An arginine on a loop of the target stood amid the acidic residues of the starting binder, near a surface of tryptophan, tyrosine and proline. The target was a DUF4326 domain-containing protein from a marine sediment metagenome, and the binder was an 83-residue minibinder. No binder was made or assayed, and all structures and binding effects described here were computed.

Target sequence: MEKVVNIGIVNGIRPYYDIYIGRGLYYPNARFSQSKWHNPFRVKKFGLKKALELYEKHIRNNVRLWNALHELKNKVLGCWCKPEPCHGDILIKLLKEKSEN

Starting binder sequence: NNFSKMSSKSYKRFLKRAIRELRRLAKILKGDKKMYKLLKRFIKIARRLLKDDDMDKEDFGQGLSFFENMIYQARILAKKLNQ

Folding the sequences together gives this model.
């Protein structure tokens, strides 16, 4: 069963994840390349609700991303936002929808 | 609890505290060239983020993770110097 986890380090250990879904960042002692699953809609600019609505449209309207959703099946998705709602929740919703059709 | 506990204001308070701690650790670890350079780079990043008005929860989560881990690692090394 796929799920979204916050991958912030706890007691010196990064929680397990299969697929990073966040924006690219480069701190000196770690790097995270930008995921194709990143949310390009900044929550500060749009608010959470609108950012997630735009993100859903973004995935639905992008043939490459829509066709790649199966890659997320049974994967642990790494983000920085949990326990708050985030774009990873949209990905899981859309994967379930696609799998049921 | 439906409130986010990390606002932009709260995160900037965290960054200010992190800068103070990073500077303290850099003084202790000045003899460790690699660690000293790394601590200075983190201080520079924190100062840049204090000026950033376009941060969100993803940025806060990233910053919390990396600054806390850097401080944690530096504290371990500083403790060893006192033994």
């Amino acid at each position: 069963m796929e799920k979204v986890v916050n991958i912030g380090i706890v007691n010196g250990i990064r929680p397990y994840y299969d697929i990073y879904i966040g924006r690219g960042l480069y701190y000196p002692n770690a790097r995270f390349s930008q995921s194709k699953w990143h949310n390009p809609f900044r929550v500060k600019k749009f608010g959470l609700k609108k950012a997630l609505e735009l993100y859903e449209k973004h995935i639905r309207n992008n043939v490459r991303l829509w066709n790649a959703l199966h890659e997320l099946k049974n994967k642990v998705l790494g983000c920085w936002c949990k326990p708050e709602p985030c774009h990873g929740d949209i990905l899981i919703k859309l994967l379930k929808e696609k799998s049921e059709n | 609890n439906n409130f986010s506990k990390m606002s932009s204001k709260s995160y900037k308070r965290f960054l200010k505290r992190a800068i103070r701690e990073l500077r303290r650790l850099a003084k202790i670890l000045k003899g460790d060239k690699k660690m000293y350079k790394l601590l200075k780079r983190f201080i520079k990043i924190a100062r840049r983020l204090l000026k950033d008005d376009d941060m969100d929860k993803e940025d806060f989560g990233q910053g919390l993770s990396f600054f806390e881990n850097m401080i944690y690692q530096a504290r371990i090394l500083a403790k060893k110097l006192n033994q």

That arginine, R23, formed salt bridges with binder D56, E58 and D59. The binder's second helix lay against target Y27 and P28, and its third ran past target L25, W80 and I9. Each round applied substitutions to the current lead, initially the starting design, and compared the result with it.

Round 1 combined F42->H, D53->F and E58->D. Binder F42 had rested on target Y27, P28 and N29, and D53 had made a backbone hydrogen bond with target K44. E58 had paired with target R23, hydrogen-bonded to its backbone and lain against W80 and C81. The predicted interface after these substitutions was less stable, and the variant could not be placed reliably. A shorter acid may have fallen short of R23, although the other changes could equally have been responsible.

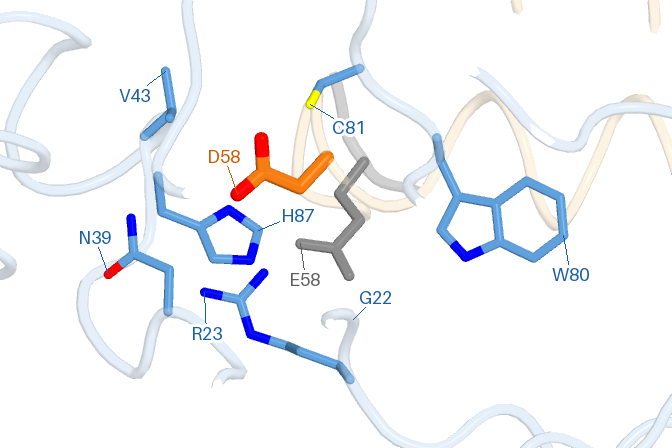
Binder E58->D is shown near target R23, W80 and C81, with the old side chain gray, the new one orange and target residues blue. Dashes in these pictures mark polar contacts in a single prediction; a bond that most other predictions lack is treated as absent in the text.

Round 2 introduced Q62->A in the third helix, where the glutamine had contacted target L25 and W80. In the model, this substitution appeared favorable to binding, and the variant became the current lead. Alanine kept both contacts, although binder F66 lost touch with L25. A methyl group probably suited this nonpolar patch better than a long side chain ending in an amide.

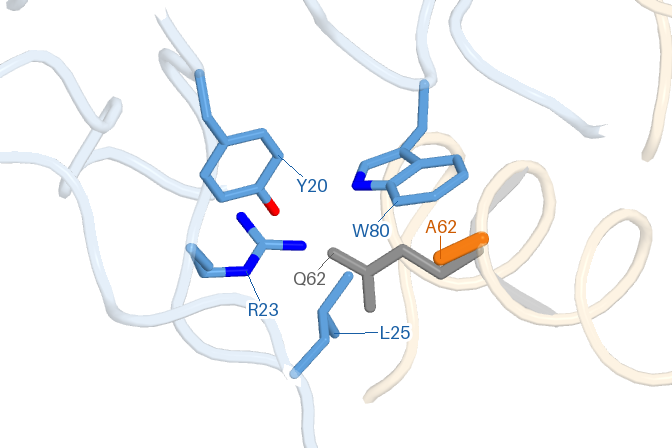
Binder Q62->A is shown beside target L25 and W80.

Round 3 combined S4->R, D56->I and N69->V. Binder S4 had touched target E84, D56 had formed salt bridges with target R23 and R42, and N69 had lain against target I9. For predicted binding, the set was strongly detrimental. No dependable binding geometry emerged. Removing an acid from between the arginines was a plausible cause, but was not tested alone.

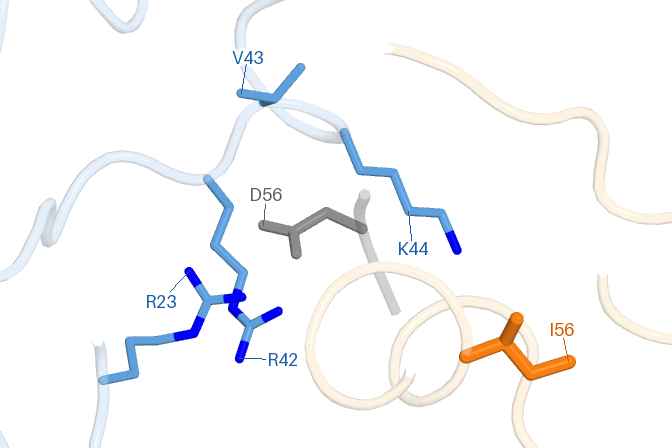
Binder D56->I, overlaid on the earlier design's pose, is shown near target R23 and R42.

Round 4 tested M55->Y at a binder loop position that had only grazed target R42 and K44. The modelled interface was less stable afterward. Tyrosine merely brushed K44, while binder D54 lost its backbone hydrogen bond with R42, and E58 and D59 lost their packing and salt bridge, respectively, with target R23. The rigid ring may have displaced the neighboring acids.

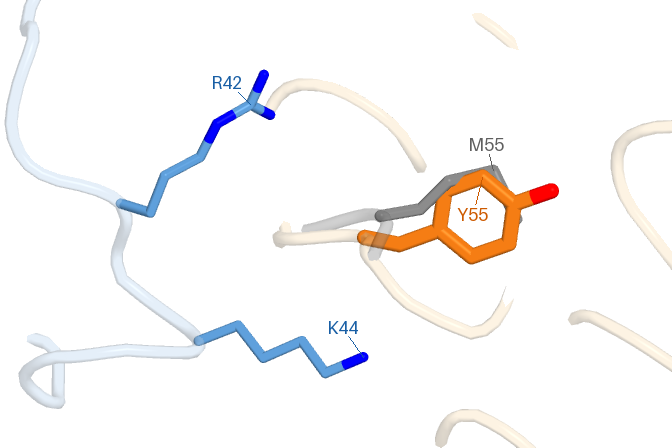
Binder M55->Y is shown near target R42 and K44.

Round 5 brought together R41->I, F42->E and N69->L. Binder R41 and F42 had both rested on target P28, F42 also on Y27 and N29, and N69 on target I9. Placed in the current lead, the substitutions seemed unfavorable to predicted binding, and the variant's position was uncertain. A carboxylate would be a poor partner for the proline ring, though its contribution could not be separated.

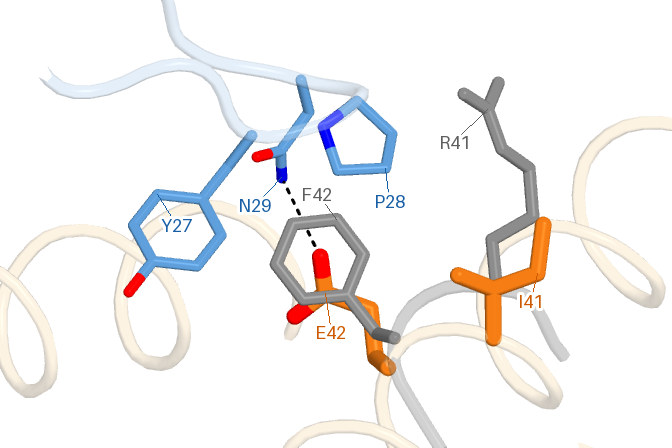
Binder F42->E and R41->I are shown near target Y27, P28 and N29.

Round 6 combined L49->V, M55->E and A62->I. Binder L49 had lightly touched target Y27, M55 had grazed target R42 and K44, and A62 had sat against target L25 and W80. The computed effect on binding was severely detrimental. The model settled on no trustworthy arrangement. Among other possibilities, branched isoleucine may have crowded the space that alanine occupied.

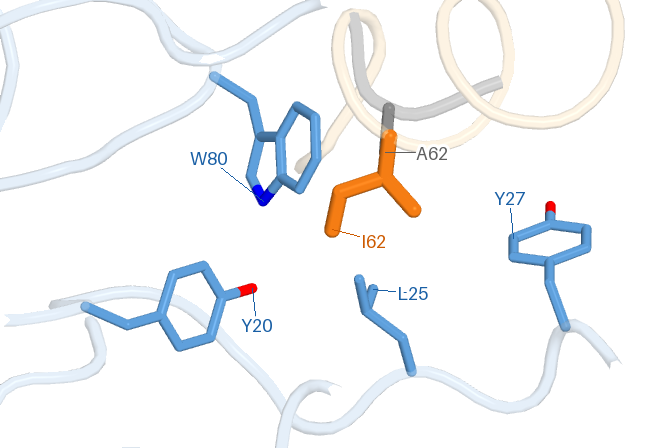
Binder A62->I is shown beside target L25 and W80.

Round 7 introduced S65->P in the third helix. The serine had hydrogen-bonded to the backbone of target I9 and contacted W80. The predicted interface became far less stable, with no reliable placement of the binder. Proline lacks both a hydroxyl and a backbone amide hydrogen, so it probably removed the bond to I9 and distorted the helix.

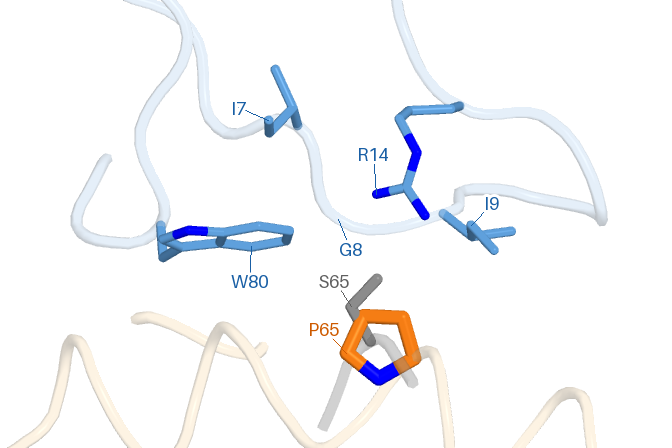
Binder S65->P is shown near target G8, I9 and W80.

Round 8 combined F3->N, I45->V and K57->R. Binder F3 had lain against target P83, I45 had covered target Y27 and P28, and K57 had formed a salt bridge with target E84. The set appeared highly favorable to modelled binding and was carried into the current lead. N3 made no persistent contact, V45 kept the isoleucine's partners, R57 only brushed E84, and binder E58 gained contact with target C81. These modest changes did not explain so large a gain, and no substitution could be credited individually.

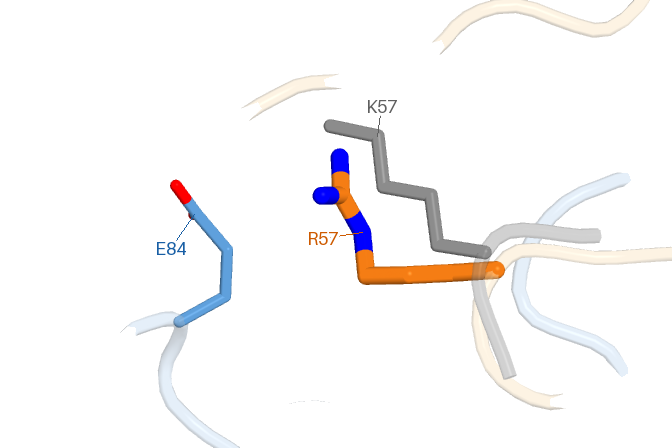
Binder K57->R is shown near target E84.

Round 9 tested F42->N alone. In the current lead, the phenylalanine had rested on target P28 and N29. For binding, the substitution was predicted to be detrimental. Asparagine kept P28 but lost N29, suggesting that a small polar group covered this surface less well than a phenyl ring.

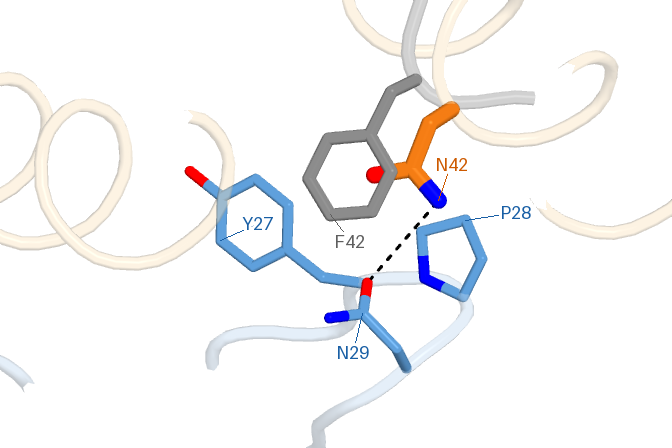
Binder F42->N is shown near target P28 and N29.

Round 10 combined D54->A, E58->M and D59->N. Binder D54 had made a backbone hydrogen bond with target R42, and D59 had paired with target R23 and R42. E58 had paired with R23, bonded to its backbone and contacted target W80 and C81. The computed interface was much less stable, and the binder's location became uncertain. Removing so much negative charge probably left the arginines without adequate partners.

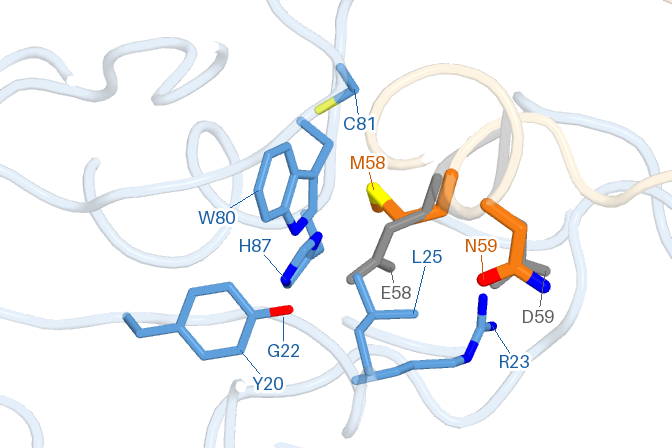
Binder E58->M and D59->N are shown near target R23, W80 and C81.

Round 11 introduced S4->K, F42->W and F67->W. Binder S4 had skimmed target P83 and E84, F42 had contacted target P28 and N29, and F67 had met target Y27. Together they appeared strongly unfavorable to predicted binding. K4 lay against P83, W42 retained only P28, and W67 had no lasting contact. Binder D54 gained a salt bridge with target R42, but E58 lost its own with R23, and binder L38 and V45 left P28 and Y27, respectively. The larger rings may have shifted the helices.

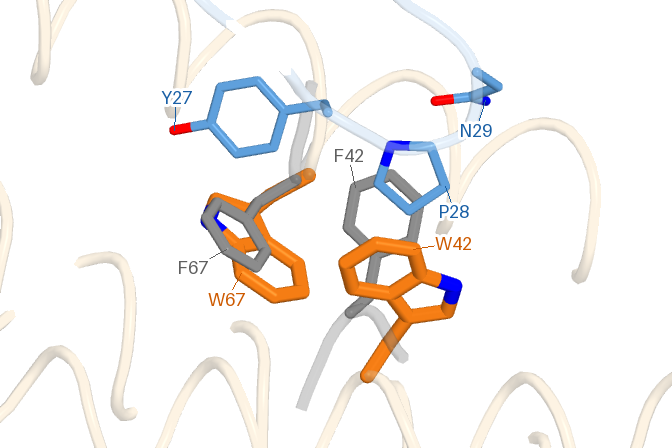
Binder F42->W and F67->W are shown near target Y27, P28 and N29.

Round 12 combined N1->A, F42->L and F66->Q. Binder N1 had made no sustained contact, F42 had rested on target P28 and N29, and F66 had reached target Y27, A30, F32 and W80. For modelled binding, the combination was highly detrimental. A1 remained uninvolved, and L42 kept only P28. Q66 touched target L25, Y27 and A30 and made a backbone hydrogen bond with N29, while binder A62 regained L25 and S65 lost target G8. Reduced aromatic coverage may have contributed, but the cause was unresolved.

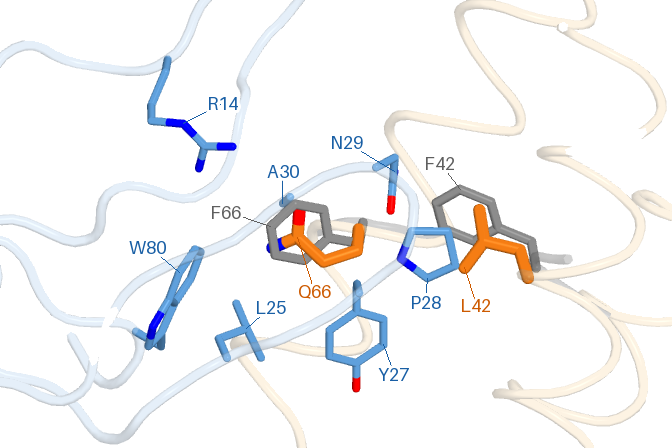
Binder F66->Q and F42->L are shown near target Y27, P28, N29 and W80.

Round 13 combined D56->Y, E58->I and A62->V. Both binder acids had paired with target R23, E58 had also contacted target W80 and C81, and A62 had sat on W80. The interface was predicted to be far less stable, and no credible complex was obtained. Lost charge pairing and added bulk beside W80 were both plausible explanations.

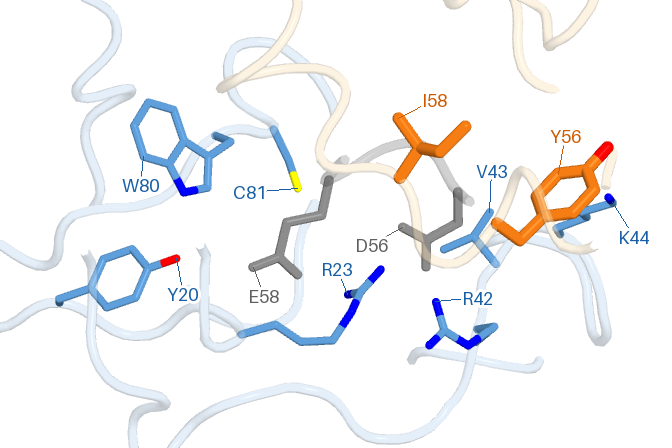
Binder D56->Y and E58->I, overlaid on the earlier design's pose, are shown near target R23, R42 and W80.

Round 14 tested A62->G, removing the methyl group that had rested on target W80. In the current lead, this seemed very unfavorable to computed binding. Glycine scarcely reached target L25 or W80, and binder E58 also lost contact with W80. The substitution probably left a gap and made the helix more flexible.

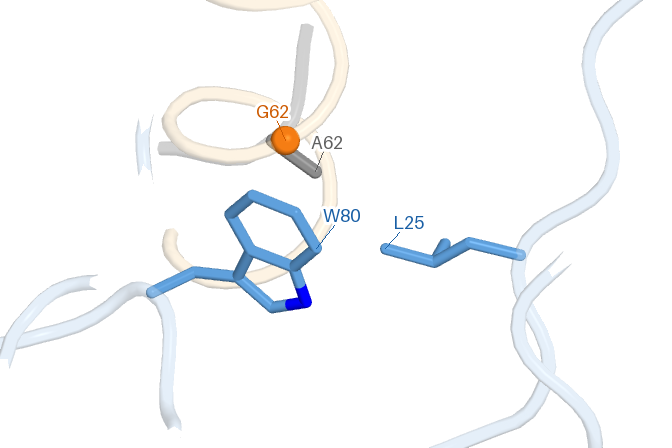
Binder A62->G is shown beside target L25 and W80.

Round 15 introduced F66->A, where the ring had contacted target Y27, A30, F32 and W80. For predicted binding, the substitution was about neutral, and it was not adopted. Alanine retained only Y27. Binder K5 gained a backbone hydrogen bond with target E84 and D56 a salt bridge with target R42, while E58 lost target C81. Either the gains offset the losses, or the ring had contributed less than its contacts suggested.

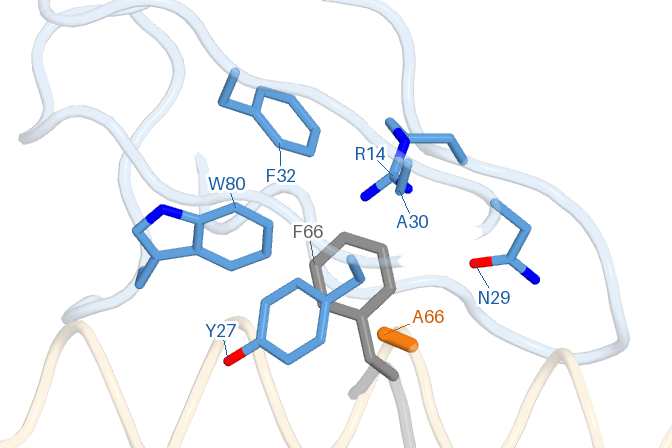
Binder F66->A is shown near target Y27, A30, F32 and W80.

Round 16 combined S4->R, Y11->S and E58->Y. Binder S4 had grazed target P83 and E84, and Y11 had grazed target Y27. E58 had paired with target R23 and lain against W80 and C81. The modelled interface was much less stable, and the variant had no well-defined position. Since the other residues had been peripheral, exchanging the acid for a bulky neutral ring was the likeliest cause, though unproven.

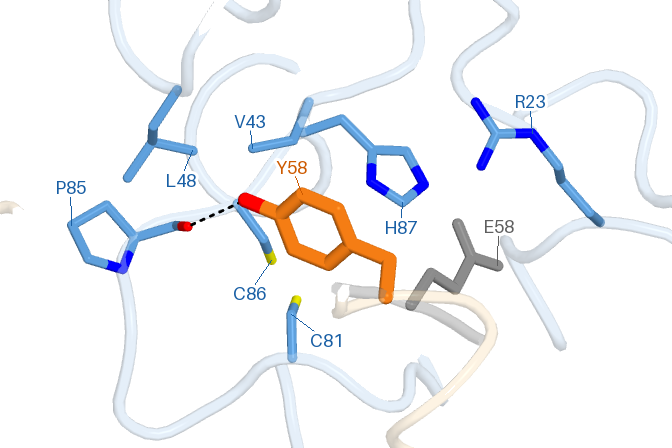
Binder E58->Y is shown near target R23, V43 and C81.

Round 17 combined L49->E, F66->A and N69->D. Binder L49 had only skimmed target Y27, F66 had contacted target Y27, A30, F32 and W80, and N69 had touched target I9. The set appeared favorable to predicted binding and entered the current lead. E49 lay against Y27 and hydrogen-bonded to it, A66 touched Y27 and made a backbone hydrogen bond with target N29, and D69 kept I9. Binder A62 regained target L25, whereas L38 and V45 lost target P28 and E58 lost its bond to the R23 backbone. Because F66->A alone had been neutral, the gain probably involved one or both new acids, perhaps through the bond to Y27.

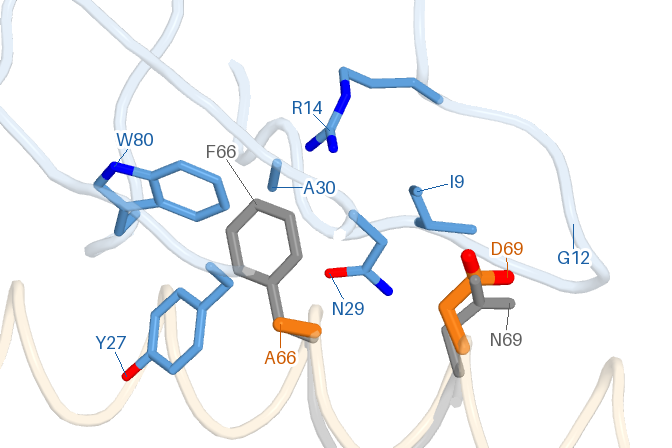
Binder F66->A and N69->D are shown near target I9, Y27 and N29.

Round 18 tested M55->L, where methionine had lightly touched target Y27, R42 and K44. The computed effect on binding was roughly neutral, and the current lead was retained. Leucine brushed R42 and K44. Binder V45 regained target P28, R57 paired with target E84, and E58 recovered its bond to the R23 backbone. However, E58 lost its R23 salt bridge and C81 contact, and A66 lost its bond with target N29. These exchanges apparently balanced.

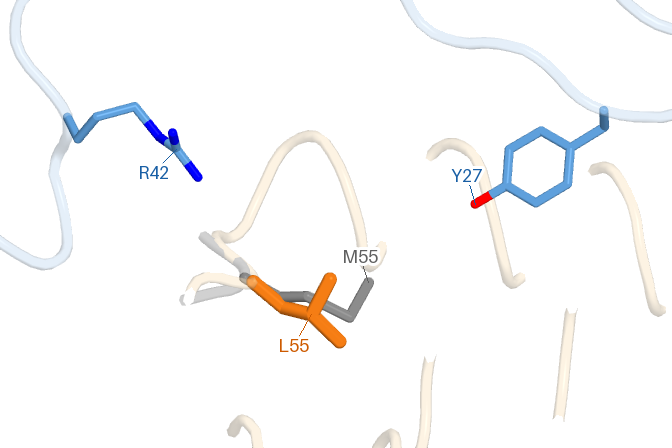
Binder M55->L is shown near target Y27 and R42.

The best design was that of round 17, carrying F3->N, I45->V, L49->E, K57->R, Q62->A, F66->A and N69->D. Its interface was modelled with confidence, and its predicted binding was far better than that of the start.

Final binder sequence: NNNSKMSSKSYKRFLKRAIRELRRLAKILKGDKKMYKLLKRFIKVARRELKDDDMDREDFGAGLSAFEDMIYQARILAKKLNQ

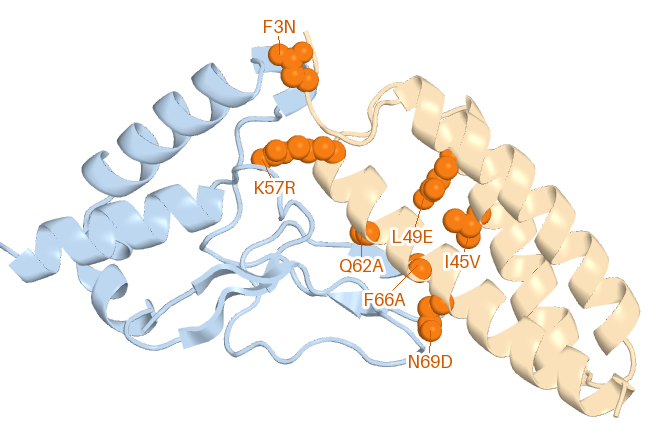
The final complex is shown with the target pale blue, the binder pale orange and side chains that differ from the start as orange spheres.

Overall, the predictions favored a binder that offered acids at positions 56, 58 and 59 to target R23 and R42, supported by backbone hydrogen bonds from positions 53 and 54 to target K44 and R42. Every variant that replaced E58 fared worse, although each carried other substitutions. Against target L25 and W80, binder position 62 favored alanine over both glutamine and glycine, and branched residues there appeared only in poor combinations. Phenylalanine at binder position 42 covered target P28 and N29, and no variant replacing it did as well. Serine at position 65 supplied a hydrogen bond to the backbone of target I9.

With less certain individual value, the best design placed binder V45, E49 and A66 around target Y27, D69 against target I9, and R57 against target V43, C81 and the P85 backbone. Position 66 did not need a ring, and position 55 accepted methionine or leucine. The predictions argued against stripping charge from the acidic cluster, and against tyrosine at binder position 55, glycine at 62, asparagine at 42 and proline at 65.